The target was a heme-binding protein from Enterococcus casseliflavus.

Target sequence: MRLVIAIDQYVKRNYPKPVGIKVVHQGLPIIRFLMAGRKESPWLERKERTVLESGHSSLYVYAQKDRDIQFAKWAQDERYAICGGGFPIIEDRKVTGAICVSGLAHLEDHKVITEVLKQMI

Starting nanobody sequence, numbered sequentially along the chain: QVQLVESGGGVVQAGGSLRLSCAASGSISNIFLMAWYRQAPGNVRRLVAAIGARTGDTNYEDSVRGRFTISRDNAENTVSLQMNSLKPEDTAIYYCNVFRPDLRRDEIRASWGQGTQVTVSS

The predicted pose of the binder on its target:
Amino acid sequence: MRLVIAIDQYVKRNYPKPVGIKVVHQGLPIIRFLMAGRKESPWLERKERTVLESGHSSLYVYAQKDRDIQFAKWAQDERYAICGGGFPIIEDRKVTGAICVSGLAHLEDHKVITEVLKQMI
Amino acid sequence: QVQLVESGGGVVQAGGSLRLSCAASGSISNIFLMAWYRQAPGNVRRLVAAIGARTGDTNYEDSVRGRFTISRDNAENTVSLQMNSLKPEDTAIYYCNVFRPDLRRDEIRASWGQGTQVTVSS
């Protein structure tokens, strides 16, 4: 996908470390891409789960964890990722997918997605 | 917020041509990607062609490369799919699709048209 290519190029230009990228749409993994040097980890799937089950970005969940009992429980559950780097795909006010980046500090993972989207519009 | 109106579908014999069109209206200034998908009966919806809204870069499914051409009309905010050398395998419902960011909410929004039927007889 063109978004994944844009993320790959942006990270190569701006960071010394590689990331993993995952896109899921309508229940199907569309792509799971690890940049050269990025090791396998569960963080992409943890961010994906957090986005799909909350309907919000994983950074939103991080910001709300002290105000929401369920999000606070997820912070103690290794199946979830209470940190930046996951964006929902929204269709008719329903979450139908996610775009996730992992490999940098969590705010930088999140910023990679926002900055690439800004460049593409 | 985005309305998509598809047109141009129909019945055509193998080897023929059709041109699909999709007009976008509403909150369209921040669309970054426009695409056509198709869905044959009993199958999942699959990407056919995509075009970058700002860059004009195109991407095609291998089975349609060289036969189909995706294009955007900047003045009318339309995306079109010129389909040449049509085969029975191209029979499907074709859907127009656009993606826009909502950076205040850290979301990507997808909008779909209603679909237009293309039937290619042998």
């Amino acid at each position: 996908m063109r978004l994944v290519i844009a993320i790959d190029q942006y990270v190569k230009r701006n960071y010394p470390k590689p990331v993993g990228i995952k896109v899921v749409h309508q229940g199907l993994p569309i792509i799971r891409f690890l940049m050269a040097g990025r090791k396998e980890s569960p963080w992409l799937e943890r961010k994906e789960r957090t986005v799909l089950e909350s309907g919000h970005s994983s950074l939103y969940v991080y910001a709300q964890k002290d105000r929401d009992i369920q999000f606070a429980k997820w912070a103690q559950d290794e199946r979830y990722a209470i940190c930046g780097g996951g964006f929902p795909i929204i269709e008719d006010r329903k979450v139908t997918g996610a775009i996730c980046v992992s490999g940098l500090a969590h705010l930088e993972d999140h910023k990679v997605i926002t900055e690439v989207l800004k460049q593409m519009i | 917020q985005v309305q998509l109106v598809e047109s141009g579908g129909g019945v055509v014999q193998a080897g023929g041509s059709l041109r699909l069109s999709c007009a976008a209206s509403g909150s369209i200034s921040n669309i970054f990607l426009m695409a056509w998908y198709r869905q044959a009966p009993g199958n999942v919806r699959r990407l056919v062609a995509a075009i970058g809204a700002r860059t004009g870069d195109t991407n095609y499914e291998d089975s349609v490369r060289g036969r189909f051409t995706i294009s955007r009309d900047n003045a009318e905010n339309t995306v079109s799919l010129q389909m040449n050398s049509l085969k029975p395998e191209d029979t499907a419902i074709y859907y127009c699709n656009v993606f826009r960011p909502d950076l205040r909410r850290d979301e990507i929004r997808a909008s779909w048209g209603q679909g237009t039927q293309v039937t290619v007889s042998s």

All structures and binding outcomes described here were computed, and none rests on an experimental measurement.

Carrying F32Y/A110R, the complex was predicted to be less stable than with the starting nanobody, which remained the baseline. In CDR1, F32 had rested against the target's L117, M120 and I121, whereas tyrosine kept M120 and I121 but lost L117. In CDR3, arginine preserved the backbone hydrogen bond between position 110 and target I90 and added contact with target I89 and E91. The added hydroxyl at position 32 may have suited its nonpolar surroundings poorly, but the cost could not be assigned to either substitution alone.

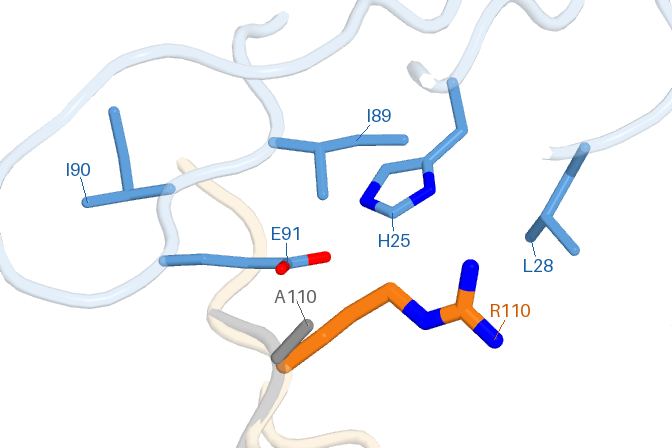
The A110R substitution near target I89, I90 and E91, with the old side chain in gray, the new one in orange and target residues in blue. Dashes in these pictures mark polar contacts in a single prediction; the discussion ignores those that don't recur across predictions.

The D106L mutant was predicted to bind far less tightly than the baseline and was set aside. In CDR3, D106 had lain against target F87 and H110 and formed a hydrogen bond with the histidine. The mutant could not be placed reliably on the target, so its contacts were unknown. A bulky, wholly nonpolar side chain was plausibly a poor neighbour for the polar histidine ring.

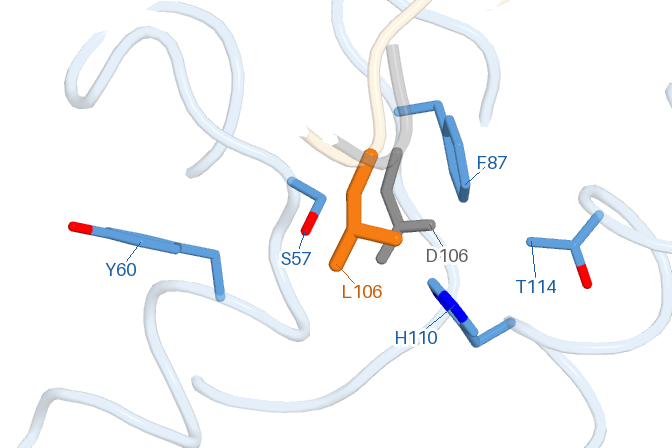
The D106L substitution with target S57, F87, H110 and T114.

Against the baseline, L103Q lost by a wide margin in predicted binding and was also discarded. This CDR3 leucine had contacted L117 and K118 on a target helix, and with glutamine no dependable model of the complex emerged. Leucine can cover both another leucine and the aliphatic stem of a lysine, so a polar amide probably removed useful hydrophobic contact.

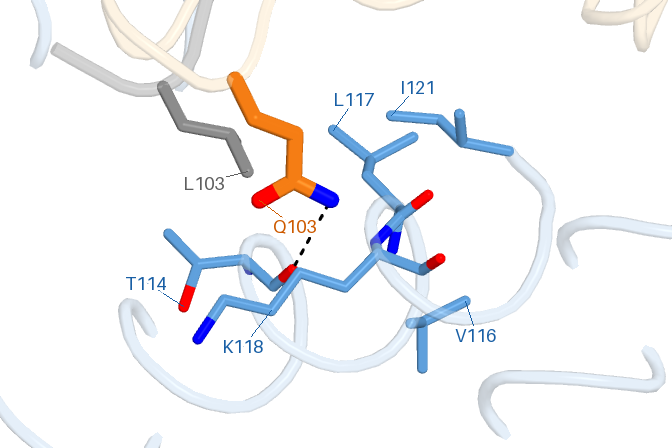
The L103Q substitution with target T114, L117 and K118.

With P101V, the modelled complex appeared more stable than the baseline, and this mutant became the new baseline. Valine touched the same target residues from CDR3 as proline had, L117 and I121, while the binder's L103 lost its contact with L117. The contacts therefore did not explain the gain. Valine may have fitted the hydrophobic surface better, or removing the proline ring may have let the loop settle differently.

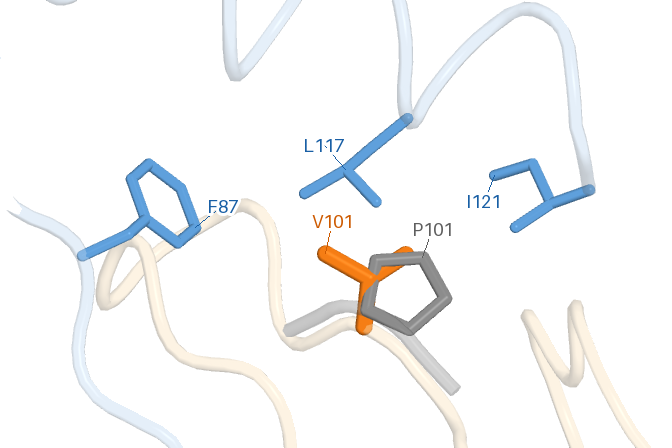
The P101V substitution with target F87, L117 and I121.

The L33Q mutant was predicted to bind far more tightly than the baseline and was carried forward. L33, in CDR1, had made no consistent contact with the target, whereas glutamine formed a hydrogen bond with target R2. The amide oxygen of glutamine is a natural acceptor for an arginine, something leucine cannot offer.

The change reached beyond position 33. The binder's framework joined the interface, with Y37 and R45 meeting target L28 and V44 meeting target P29, while CDR2 gave up hydrogen bonds from R54 to the target Q119 backbone and from the T58 backbone to target R2. The large gain may thus have reflected a reseating of the nanobody as well as the new bond.

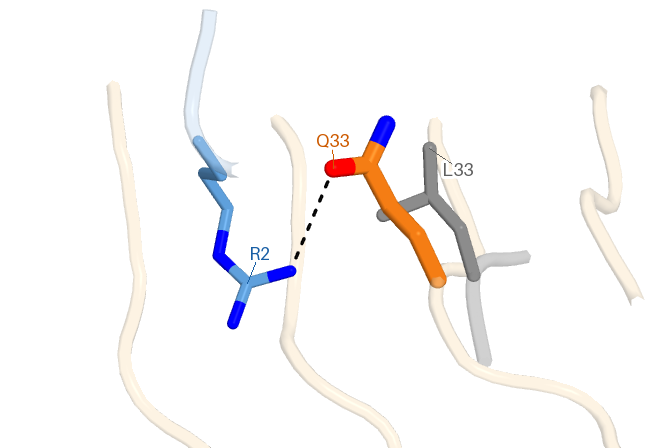
The L33Q substitution beside target R2.

Set against this baseline, Q33W likely lost on binding, according to the prediction, and glutamine was retained. Tryptophan leaned on target R2 without forming a hydrogen bond to it. Among other shifts, the binder's V44 lost target P29 and its N59 lost target R2. Aromatic rings can stack on arginine, but here such contact apparently did not replace the polar interaction.

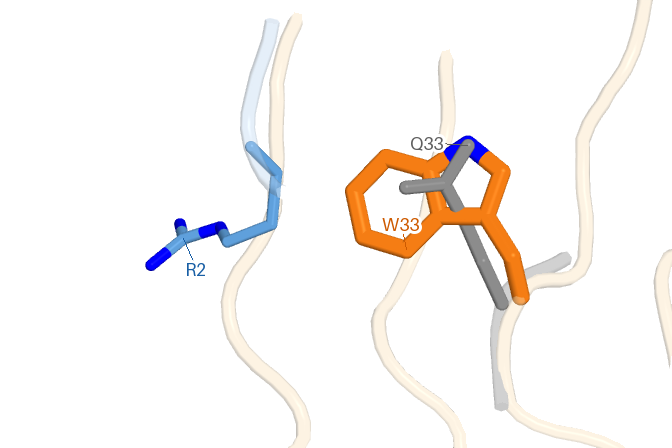
The Q33W substitution beside target R2.

Carrying N30G/D106E, the predicted complex appeared about as stable as the baseline, and neither substitution was kept. Glycine at CDR1 position 30 reduced the contact with target I121 to a graze. Glutamate kept the aspartate's contacts with target F87 and H110, including the hydrogen bond, and reached far enough to bond with target S57 as well. Meanwhile, the binder's Q33 exchanged its hydrogen bond to target R2 for simple contact. A longer acid seemed acceptable at position 106, although gains and losses may have cancelled.

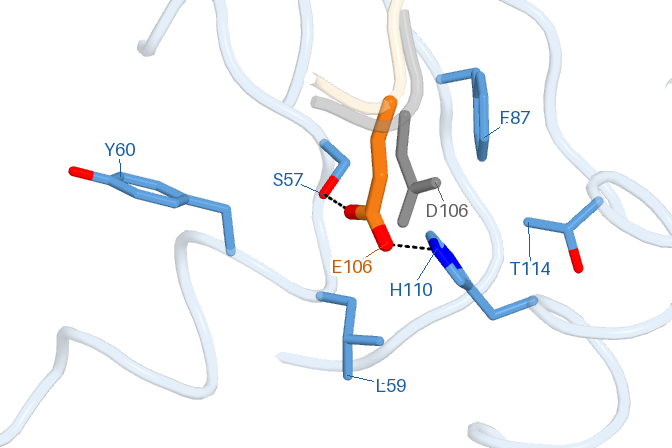
The D106E substitution with target S57, F87, H110 and T114.

The G52Y mutant was expected to bind less tightly than the baseline and was dropped. Glycine at this CDR2 position had only brushed target R2. Tyrosine made fuller contact with the arginine, but the binder's Q33 lost its hydrogen bond to that residue and N59 lost touch with it. The ring probably crowded a site where other binder side chains already engaged R2.

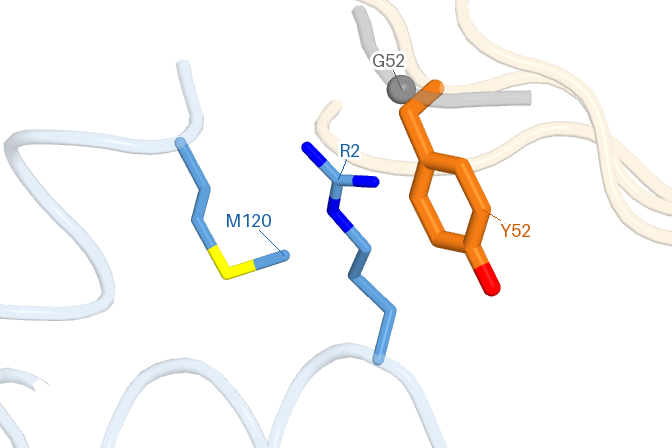
The G52Y substitution with target R2 and M120.

Compared with the baseline, Q33Y came out behind in predicted binding and was not adopted. Tyrosine scarcely reached target R2, and the hydrogen bond made by glutamine disappeared. As with tryptophan, the binder's V44 lost target P29 and its A110 lost target E91, while W112 gained contact with E91. The two aromatic mutants together suggested that the position needed a slender, well-placed polar group more than a large surface.

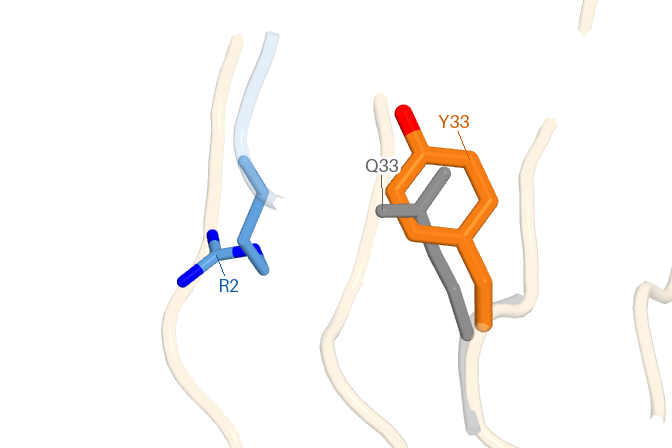
The Q33Y substitution beside target R2.

With G52S, the computed complex was about as stable as the baseline, which stayed unchanged. Serine, like glycine, made only marginal contact with target R2. The binder's Q33 shifted its hydrogen bond to the backbone of R2, and the salt bridge between binder D57 and R2 was lost. A small side chain appeared to fit at position 52, with some rearrangement but no net benefit.

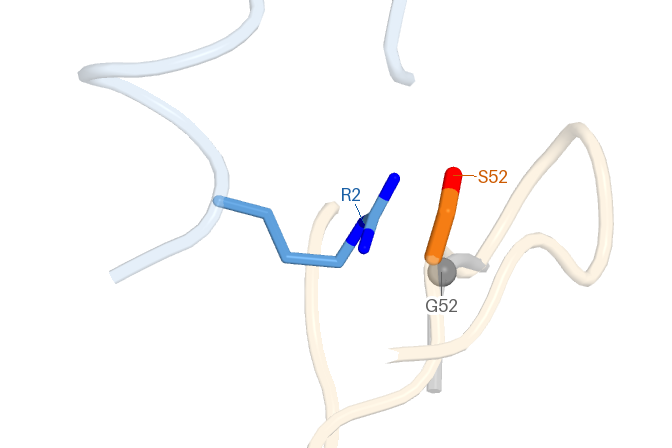
The G52S substitution beside target R2.

The I51V/D106N mutant was predicted to bind about as tightly as the baseline and was not carried forward. At CDR2 position 51, both isoleucine and valine lay at the very edge of contact with target R2. Asparagine stayed against target F87 and H110 but lacked the aspartate's hydrogen bond to the histidine. Unless I51V compensated, neither that bond nor the negative charge was essential at position 106.

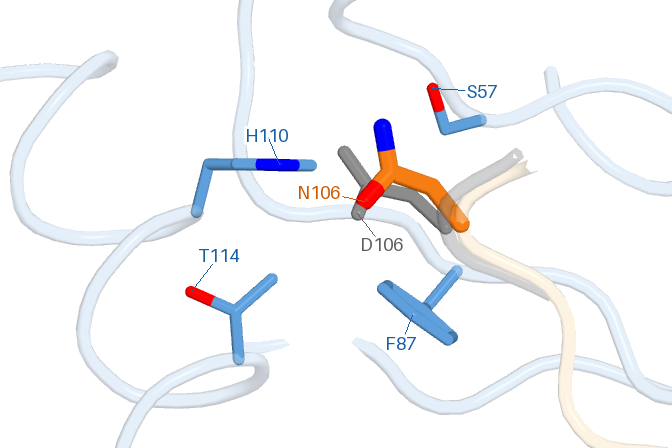
The D106N substitution with target S57, F87, H110 and T114.

Against the baseline, G52V/D106V was a predicted loss on binding and was rejected. V52 pressed against target R2 and M120, where glycine had hardly made contact, and the hydrogen bond from binder Q33 moved to the R2 backbone. V106 touched target S57 and F87 but lost H110 altogether. Crowding at position 52 and a nonpolar group at position 106 were both plausible causes, and the double mutant could not distinguish them.

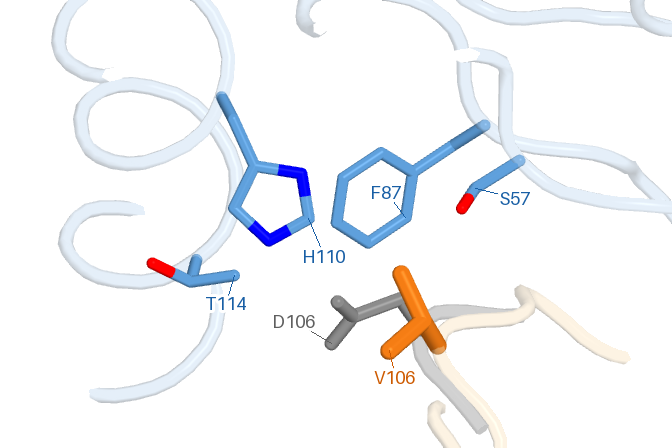
The D106V substitution with target S57, F87, H110 and T114.

When D106L was introduced into the current baseline, the modelled complex again appeared far less stable, and aspartate was retained. This time the contacts could be read: leucine touched target F87 but neither contacted target H110 nor formed a hydrogen bond with it. Since asparagine had been tolerated without that bond, the penalty more likely arose from placing a bulky hydrophobic group in a partly polar site.

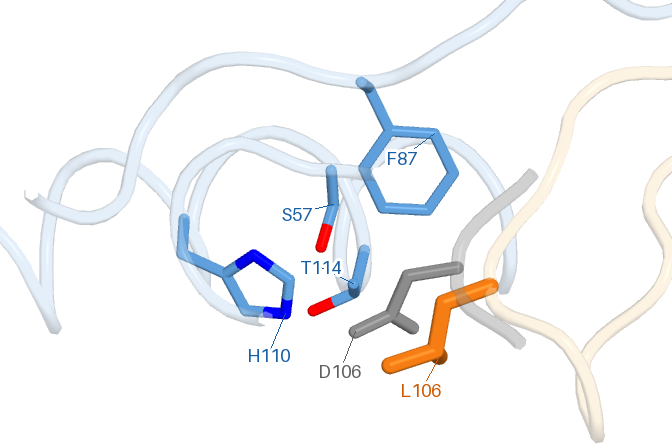
The D106L substitution in the updated baseline, with target S57, F87, H110 and T114.

The A53P/E107F mutant was predicted to bind more tightly than the baseline, and both substitutions were carried forward. In CDR2, A53 had skimmed target M120, and proline made no persistent contact. In CDR3, phenylalanine took over the glutamate's contacts with P88 and I90 on a target strand. Elsewhere in the binder, the F32 backbone gained a hydrogen bond to target R2, V101 reached target F87 and L103 reached target T114. An aromatic ring should suit proline and isoleucine better than a carboxylate does, but P53 may also have helped by stiffening CDR2, and neither was tested alone.

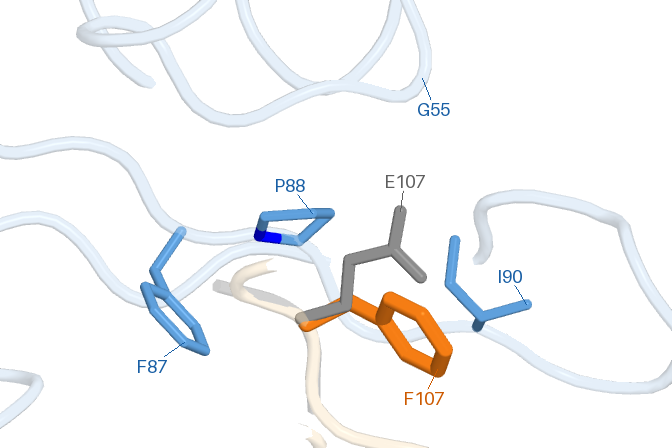
The E107F substitution with target F87, P88 and I90.

Relative to this baseline, V101A/D106G likely tied in predicted binding and was not kept. Alanine retained target L117 but lost the valine's contacts with target F87 and I121. Glycine gave up the hydrogen bond to target H110 and only grazed target S57, F87 and P88. Neighbouring binder residues may have compensated, as F32 gained target I121, R54 bonded to the I121 backbone and L103 regained target L117. The tie suggested that position 106 could do without a side chain more easily than it could accept a leucine.

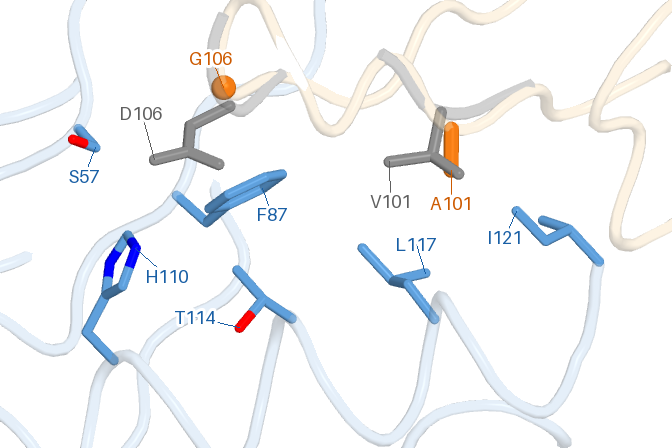
The V101A and D106G substitutions with target S57, F87, H110, L117 and I121.

Carrying F32L, the complex was computed to be less stable than the baseline, so phenylalanine stayed. Leucine kept the backbone hydrogen bond to target R2 and the contacts with target L117 and M120, and added target I121. However, the binder's R54 lost target M120 and its V101 lost target F87. The contacts at position 32 did not account for the decline, although the flat phenyl ring may have supported the surrounding packing better.

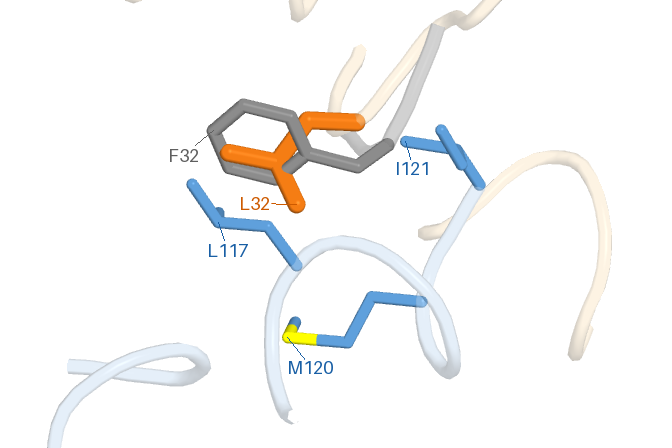
The F32L substitution with target L117, M120 and I121.

The best design overall carried L33Q/A53P/P101V/E107F. It was predicted to bind far more tightly than the starting nanobody, and its interface was modelled with confidence.

Final nanobody sequence: QVQLVESGGGVVQAGGSLRLSCAASGSISNIFQMAWYRQAPGNVRRLVAAIGPRTGDTNYEDSVRGRFTISRDNAENTVSLQMNSLKPEDTAIYYCNVFRVDLRRDFIRASWGQGTQVTVSS

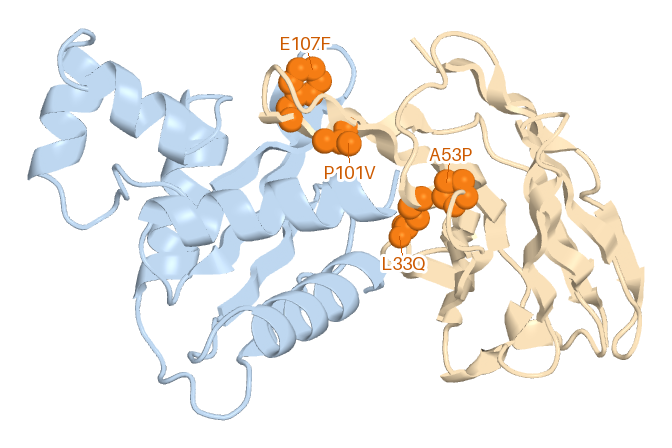
The whole final complex, with the target in pale blue, the binder in pale orange and the side chains that differ from the start as orange spheres.

Taken together, the predictions favoured a binder that covered the target's nonpolar surfaces while offering polar partners to its R2. Binder F32, V101 and L103 covered the surface formed by target T114, L117, K118, M120 and I121, with phenylalanine preferred at position 32, valine over proline at 101 and leucine over glutamine at 103. Binder I108 and A110 paired through their backbones with the target strand at P88 and I90, and F107, adopted together with P53, lay over the same residues. The framework added contact with target L28 and P29 and, through W112, a hydrogen bond to target E91. These framework positions and I108 were never varied.

At target R2, the predictions favoured glutamine at binder position 33, accompanied by the D57 salt bridge and a small residue at position 52. Beside target H110, binder position 106 accepted aspartate and, in double mutants, glutamate, asparagine or glycine. They disfavoured leucine or an aromatic ring at position 33, bulk at 52, a polar amide at 103, and leucine or possibly valine at 106.